# Shaping a minibinder against a phage tail spike protein

The target was a tail spike TSP1/Gp66 N-terminal domain-containing protein from an unclassified member of the Caudoviricetes, the tailed phages. The sequence used may represent just one domain. The site lay mostly on helices, with a short stretch of strand.

Target sequence: MTHNTGNELESSDILDFSDNCENLDVLMNADQDYWTTRLGDKKPTVDYALRMAGFAPAGFDFTTGGVLKNGDRNKCVFNQADQTWYSWSGDLPYNVIAGSTPGEGWKVQVSPSIVTKLQELETRILALENK

Starting minibinder, 72 residues: SPNLWSGNEDAQLATLNIIEIMMIKRIARRQGRDLSAEIARVEREARRHAAKAPPEQRRFIERLLDAVLAAD

A model of the two together, with the target as the first chain:
């Protein structure tokens, strides 16, 4: 019997999505800054992401490189290799070298677009629950 | 299967919309309400985001969305 063809959902795909849905409750309701995925990765909670609201794209990424200026503490730089946003905790100004990777001094951040979406989701869900 | 959380940003946004639909369905069941209009609105958002995702991720997201919409 053949499973895992390209035309149907695989049982592992369903389990992965179900795990993401189960972790959404922790993501939305925990009062801690980070939560741990099933695979061991740390991800920000919604509460932490909302406190970090005000982070914005730097206008460049690790592929193109660019300069974080003195006022850029709240800027995020995208790393195409791992599809992850980062903020800089080190000294400013800082020159992000084109083609570099995030190392010491970089913190994983929630994408600004994801923060906005989570805020919209929270508002809509609360409105439905209160009516 | 594609990693929807570390992939394309539109795929991530569509995934959040799918999760939102699941939450709305839970609310509808708990409150005994018909929230099909709200679900349809979020479905349209999910499909707009999925349309911008790479083809492999789009197909996977659309299958998940169809499965979630069909679930009771």
């Amino acid at each position: 019997m053949t499973h895992n063809t390209g035309n149907e959902l695989e049982s592992s795909d369903i389990l992965d999505f179900s795990d993401n849905c189960e972790n959404l409750d922790v993501l939305m309701n925990a009062d801690q800054d980070y939560w741990t995925t099933r695979l061991g990765d740390k991800k920000p909670t919604v509460d932490y992401a909302l406190r970090m609201a005000g982070f914005a794209p730097a206008g460049f990424d690790f592929t193109t490189g660019g300069v974080l200026k003195n006022g850029d503490r709240n800027k995020c730089v995208f790393n195409q290799a791992d599809q992850t946003w980062y903020s800089w905790s080190g000294d400013l100004p800082y020159n992000v070298i084109a083609g570099s990777t995030p190392g010491e001094g970089w913190k994983v951040q929630v994408s600004p677009s994801i923060v906005t979406k989570l805020q919209e989701l929270e508002t809509r869900i609360l409105a439905l629950e209160n009516k | 299967s594609p990693n929807l959380w570390s992939g394309n940003e539109d795929a991530q946004l569509a995934t959040l919309n799918i999760i939102e639909i699941m939450m709305i369905k839970r609310i509808a069941r708990r409150q005994g309400r018909d929230l099909s209009a709200e679900i349809a609105r979020v479905e349209r958002e999910a499909r707009r985001h999925a349309a911008k995702a790479p083809p492999e991720q789009r197909r996977f997201i659309e299958r998940l969305l169809d499965a979630v919409l069909a679930a009771d």

Every structure and outcome described here came from computational prediction, and none was measured. Each trial made one or more replacements in the binder and was compared with the working design, the best one up to that point.

## Helix 1 and the N-terminal loop

Trial 1 made E9A, and predicted affinity fell relative to the starting design. In helix 1, binder E9 had hydrogen-bonded to target S111 and S113 and rested against the latter. A carboxylate accepts hydrogen bonds from serine hydroxyls, which alanine's methyl group cannot do. The variant could not be placed reliably on the target, suggesting that these bonds helped anchor the helix.

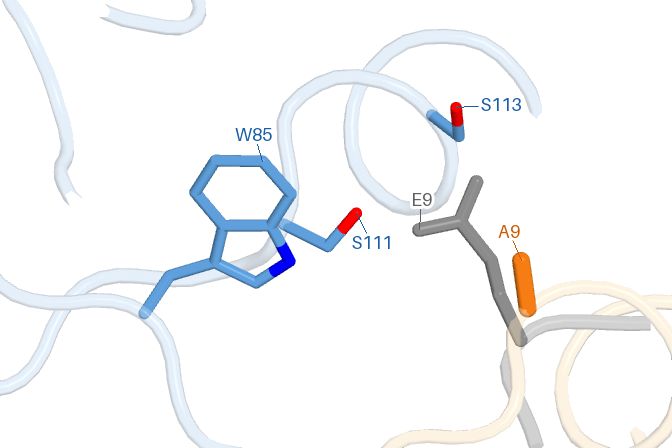
E9A laid onto the earlier pose near target S111 and S113, with the old side chain gray, the new one orange and target residues blue. Only one of the repeated predictions is pictured each time, with dashes for its possible hydrogen bonds; the text goes by what most predictions agree on, which may be fewer bonds.

Trial 2, E9S+Q12M+E38Y+E45W, was predicted to bind more weakly than the working design. Besides the serine contacts of binder E9, it removed the salt bridges from E45, in helix 2, to target K117 and R124. Binder Q12 and E38 had only grazed the target. Losing either E9 or E45 could have mattered, but no dependable pose emerged, and the effects could not be separated.

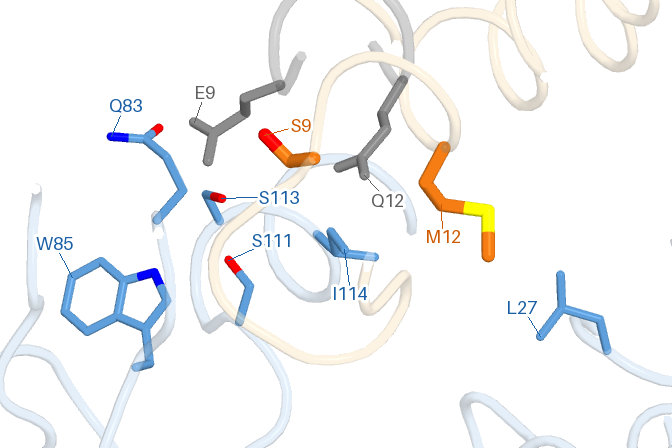
E9S and Q12M, with target S111, S113 and I114.

In trial 3, I27K brought neither a gain nor a loss in predicted affinity. Binder I27, late in helix 1, had lain against target I125 and E129. Lysine laid its hydrocarbon stem along target I125 and L128 and formed a salt bridge with E129. The pose shifted, and binder E20 replaced E45 as the partner of target K117. These exchanges apparently balanced, and the starting design stayed.

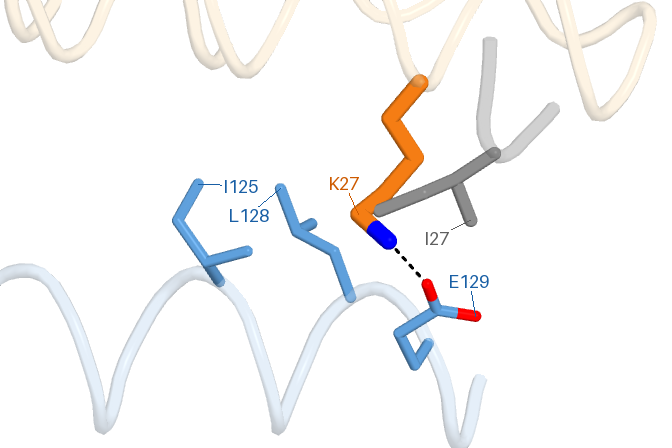
I27K beside target I125, L128 and E129.

Trial 4 made P2V, and the modelled complex strengthened greatly. Neither proline nor valine at this N-terminal loop position kept a steady contact with the target. However, the binder moved: its W5 met target M52 and A53, its S6 hydrogen-bonded to target K107, and its L16 left target I114. Removing proline's backbone constraint may have let the loop settle differently. P2V was carried forward.

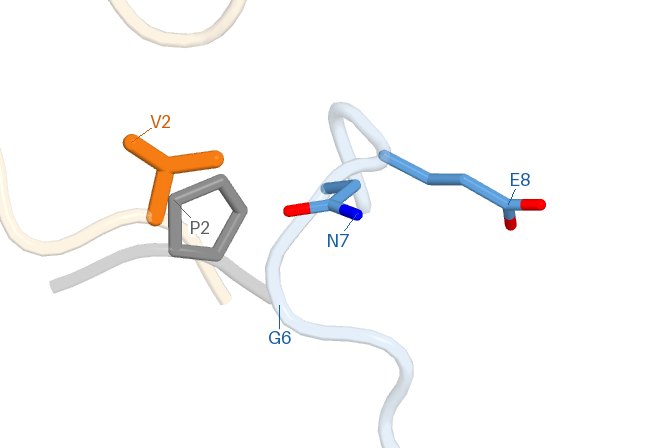
P2V, with target G6, N7 and E8.

After L13H+I18D+I19N+Q31L in trial 5, the modelled interface was far less stable. Binder L13 had touched target I114 and K117, binder I18 and I19 had covered target F17, and binder Q31 had hydrogen-bonded to the backbone of target E129. The replacements made a nonpolar stretch of helix 1 polar and removed a hydrogen-bonding amide. No credible placement remained, and no single replacement could be blamed.

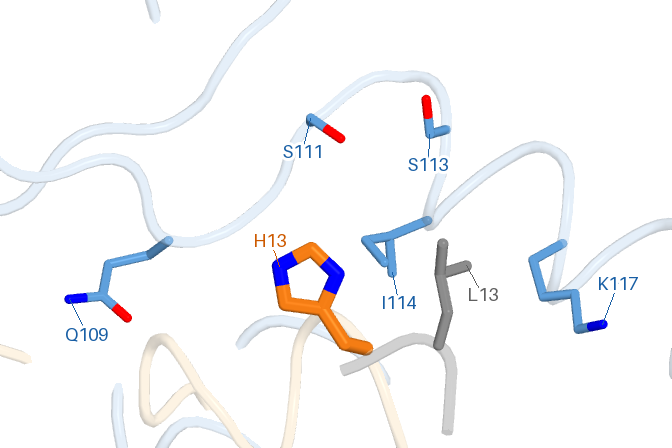
L13H laid onto the earlier pose, near target S113, I114 and K117.

In the L13R variant of trial 6, the binder's predicted hold was stronger. The local contacts did not explain this, since leucine's packing with target I114 and K117 gave way to a positive charge near that same lysine. The benefit may have come from the shifted pose, in which binder V2 made backbone hydrogen bonds with target N20 and E22, and binder N3 bonded to target N23. Some contacts with target F17 and K107 were lost. L13R joined P2V in the working design.

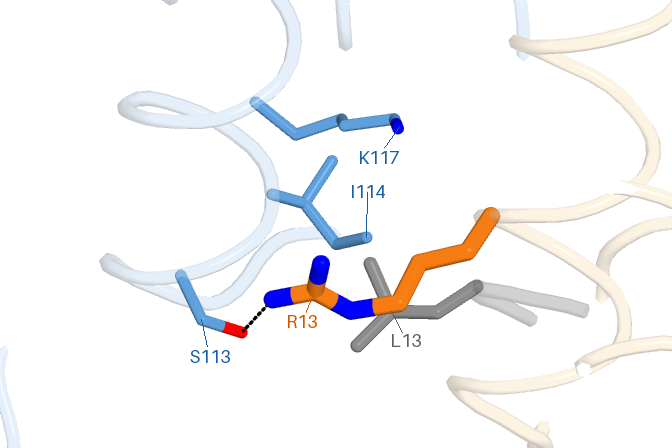
L13R, with target S113, I114 and K117.

## Helix 3 and the middle of helix 1

For A67E, in trial 7, predicted affinity stayed level. This helix 3 position had no lasting contact with the target as either alanine or glutamate, which probably explained its tolerance of a charge. The hydrogen bond from binder N3 to target N23 disappeared at no evident cost. The replacement was not adopted.

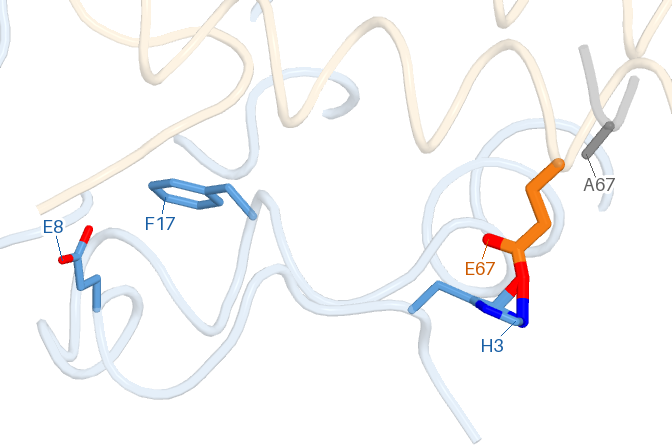
A67E, with target H3, E8 and F17.

Trial 8, I19D, came out weaker than the working design in the prediction. Binder I19, midway along helix 1, had been resting on target M52. Aspartate instead touched target L24 and hydrogen-bonded to Y48, while the binder shifted and its V2 and N3 lost their hydrogen bonds. Taking a carboxylate out of water is costly, and the new bond probably did not repay that cost in such nonpolar surroundings.

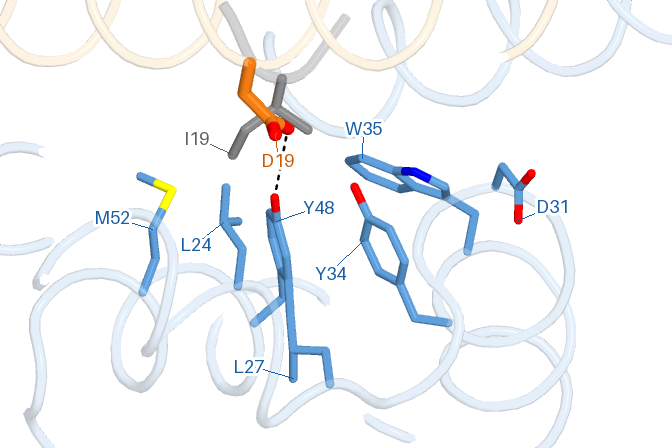
I19D among target L24, Y48 and M52.

As a result of L16A in trial 9, predicted affinity was lost. Binder L16 had reached target M52 and K117, whereas alanine only brushed target M52, L118 and L121. The pose changed, and the backbone bonds of binder V2 broke. A methyl group was probably too small to fill this largely hydrophobic space, so leucine stayed.

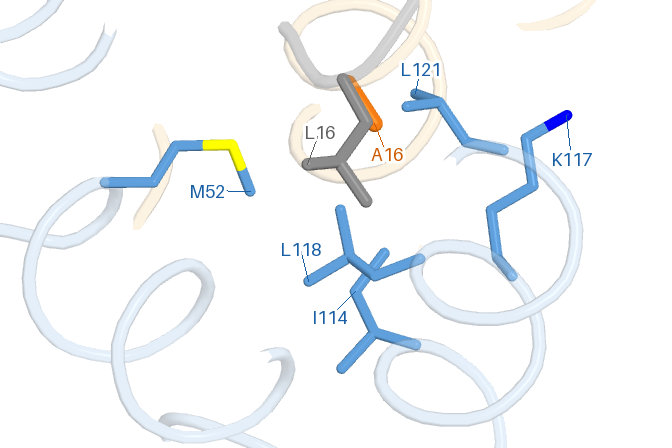
L16A facing target M52, K117, L118 and L121.

## The end of helix 1 and the following loop

With R30Q in trial 10, the modelled complex stayed about as strong as before. Binder R30 had formed a salt bridge with target E129, and glutamine found no regular partner. Binder M23 also lost touch with target W35. Salt bridges open to water often contribute little, which may have been the case here. The working design was unchanged.

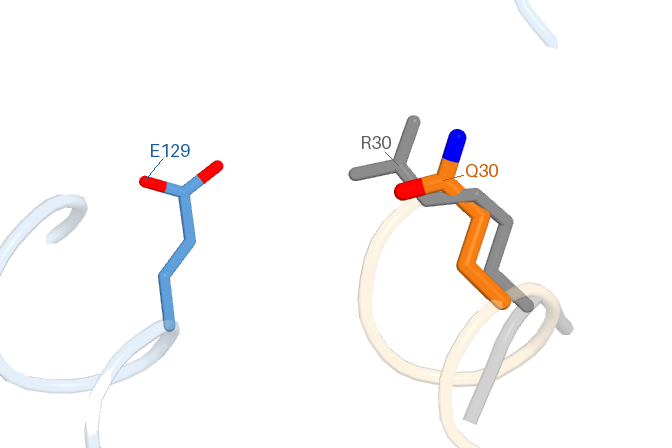
R30Q and target E129.

After L35A in trial 11, the interface was predicted to be much less stable. Binder L35, in the loop after helix 1, had only skimmed target L128, so losing that contact hardly explained so large an effect. The pose shifted, and binder V2 and N3 lost their hydrogen bonds. Leucine may have supported the binder's own helix arrangement, though the contacts did not establish this.

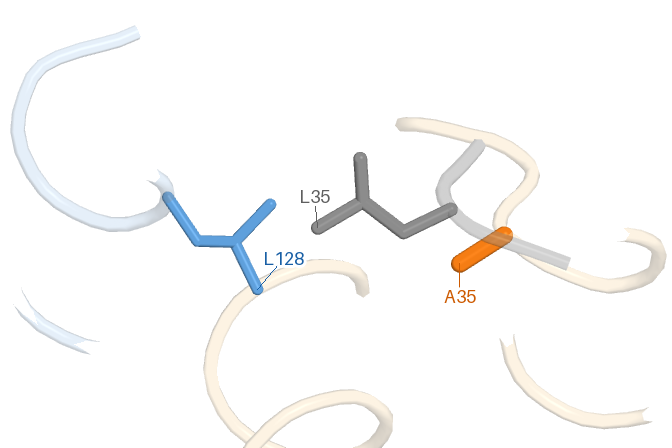
L35A near target L128.

In trial 12, with E9T+M22K+I27Y+Q31R, the binder's computed hold was far weaker. All the replaced residues had been engaged: E9 with target S111 and S113, M22 with target M28 and D31, I27 with target W35, I125 and E129, and Q31 with the target backbone. The variant's position was too uncertain to read new contacts. Losing E9 was a reasonable suspect given trial 1, but the added bulk and positive charge could also have contributed.

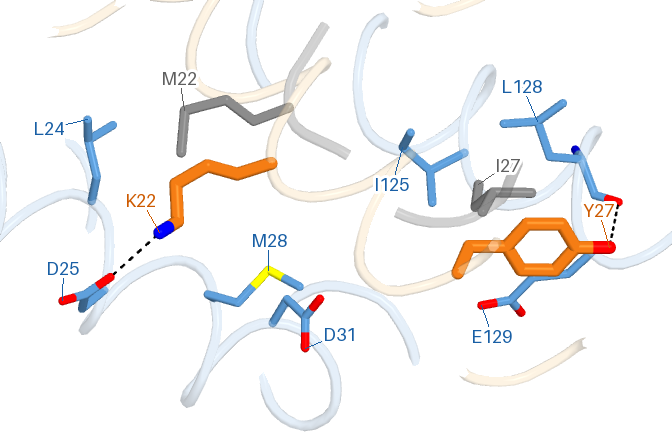
I27Y and M22K, with target M28, D31, I125 and E129.

## The hydrophobic face and its rim

For M23L+F60A+A67E+D72N, in trial 13, predicted affinity rose. Binder M23 had contacted target D31, Y34, W35 and I125, while leucine sat against target L24 and I125, a good chemical match for a branched hydrocarbon. F60A removed helix 3 packing with target F17, N20 and C21, and binder positions 67 and 72 remained without steady contacts.

In the shifted pose, binder T15 and I19 met target F17 and binder M22 met target C21, while V2 and N3 lost their hydrogen bonds. Helix 1 seemed to take over the patch that the phenylalanine had vacated. A67E alone had been neutral, but the credit could not be assigned to any one replacement. All four were carried forward.

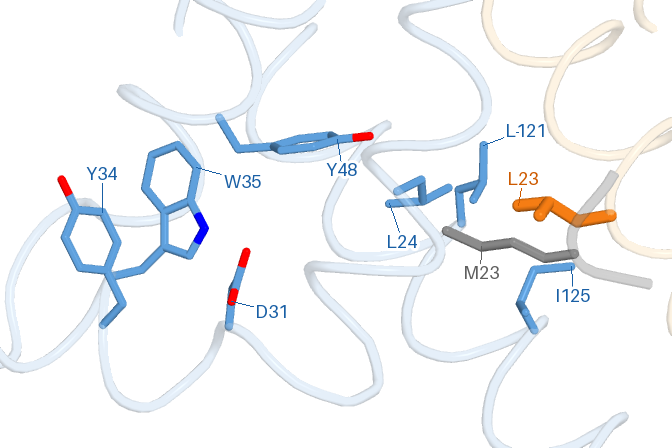
M23L among target L24, D31, Y34, W35 and I125.

Trial 14, R33S, was equivalent to the working design in predicted binding. Binder R33, in the loop, had hydrogen-bonded to the backbone of target L128, and the shorter serine did not. Binder Q31 picked up a bond to that backbone and binder I27 gained contact with target I125, perhaps compensating. R33 was retained.

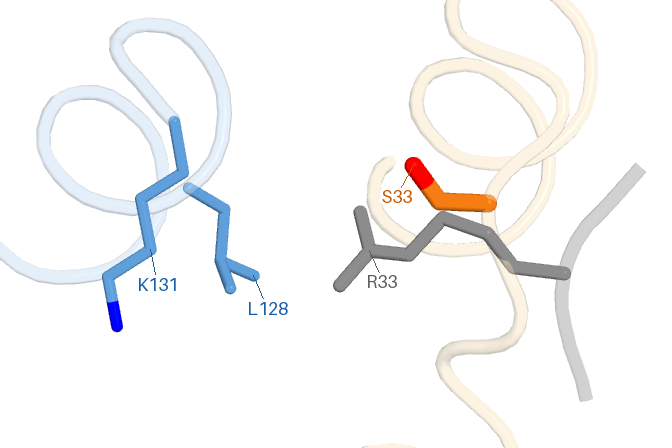
R33S beside target L128 and K131.

In trial 15, L16V neither added to nor took from the expected affinity. Binder L16 had lain against target M52 and K117, and valine nestled among target I114, K117, L118 and L121. Set beside the earlier alanine result, this suggested that the position needed some hydrophobic bulk but accepted more than one shape. The working design kept leucine.

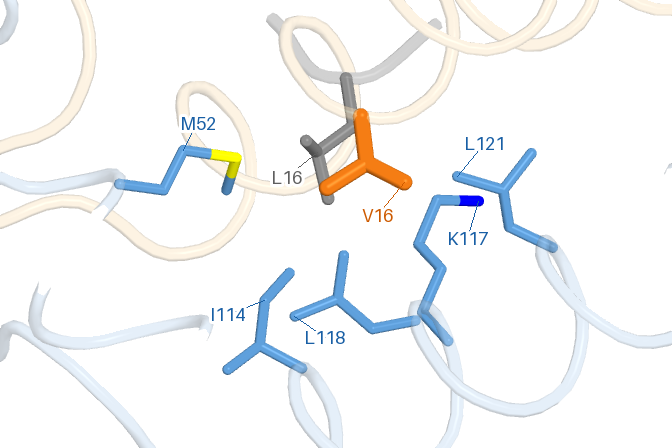
L16V, with target M52, I114, K117, L118 and L121.

Owing to R13K+L16F+R30N+R33Q in trial 16, the modelled complex weakened sharply. Binder K13 lay along target S113, I114 and K117, and binder F16 met target M52, I114 and L118. The salt bridge at binder position 30 and the hydrogen bond at 33 vanished, although similar losses had been tolerated singly. As the pose moved, binder W5 left target Q109 and I114, and binder G7 lost its backbone pairing with target V108. The aromatic ring may have displaced the helix, but it was never tested alone.

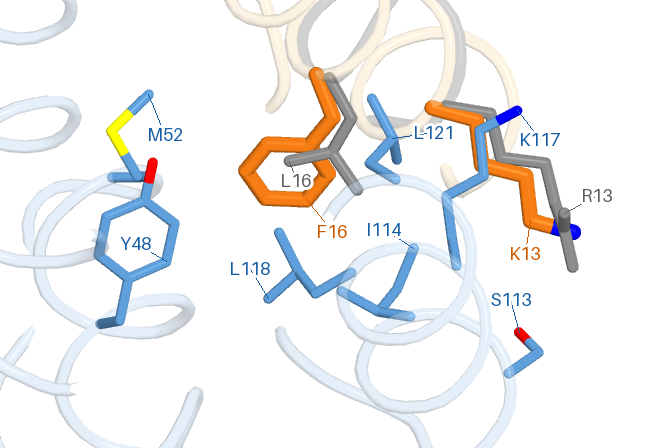
L16F and R13K, with the old binder laid onto the new pose, near target M52, I114, K117 and L118.

## The whole interface

The best design overall came from trial 13. It carried P2V+L13R+M23L+F60A+A67E+D72N, was predicted to bind far better than the start, and had a confidently modelled interface.

Final sequence: SVNLWSGNEDAQRATLNIIEIMLIKRIARRQGRDLSAEIARVEREARRHAAKAPPEQRRAIERLLDEVLAAN

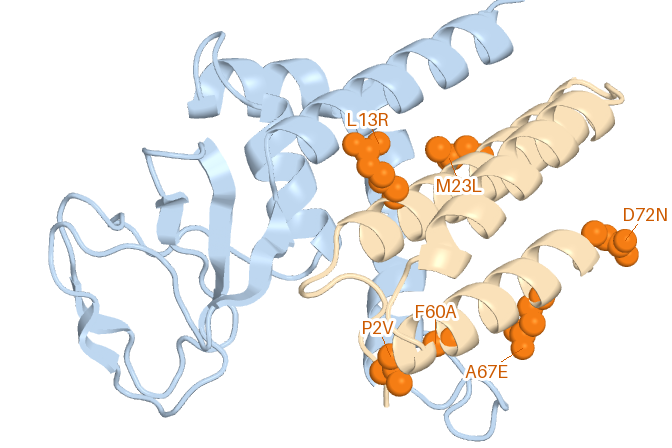
The final complex, with the target pale blue, the binder pale orange and side chains that differ from the start as orange spheres.

The predictions favored a hydrophobic face on helix 1. Binder L16, I19, M22, L23, I24 and I27 covered a surface that included target F17, C21, L24, M52, I125 and L128. Position 16 suited a medium aliphatic side chain, leucine or valine, and position 19 preferred isoleucine to aspartate.

Among polar contacts, the best supported was binder E9 with target S111 and S113. Binder E20, R26 and E45 formed salt bridges with target R124, D25 and K117 respectively, though none was tested alone. In the N-terminal loop, binder W5 lay on target M52, A53 and I114, and binder G7 paired with the target strand. Valine at binder position 2, arginine at 13 and leucine at 35 were also favored, apparently for indirect reasons, while positions 27, 30, 33 and 67 each tolerated the single replacement tried.

The predictions argued against removing the carboxylate at binder position 9, putting one at 19, trimming 16 or 35 to alanine, or making the hydrophobic face broadly polar.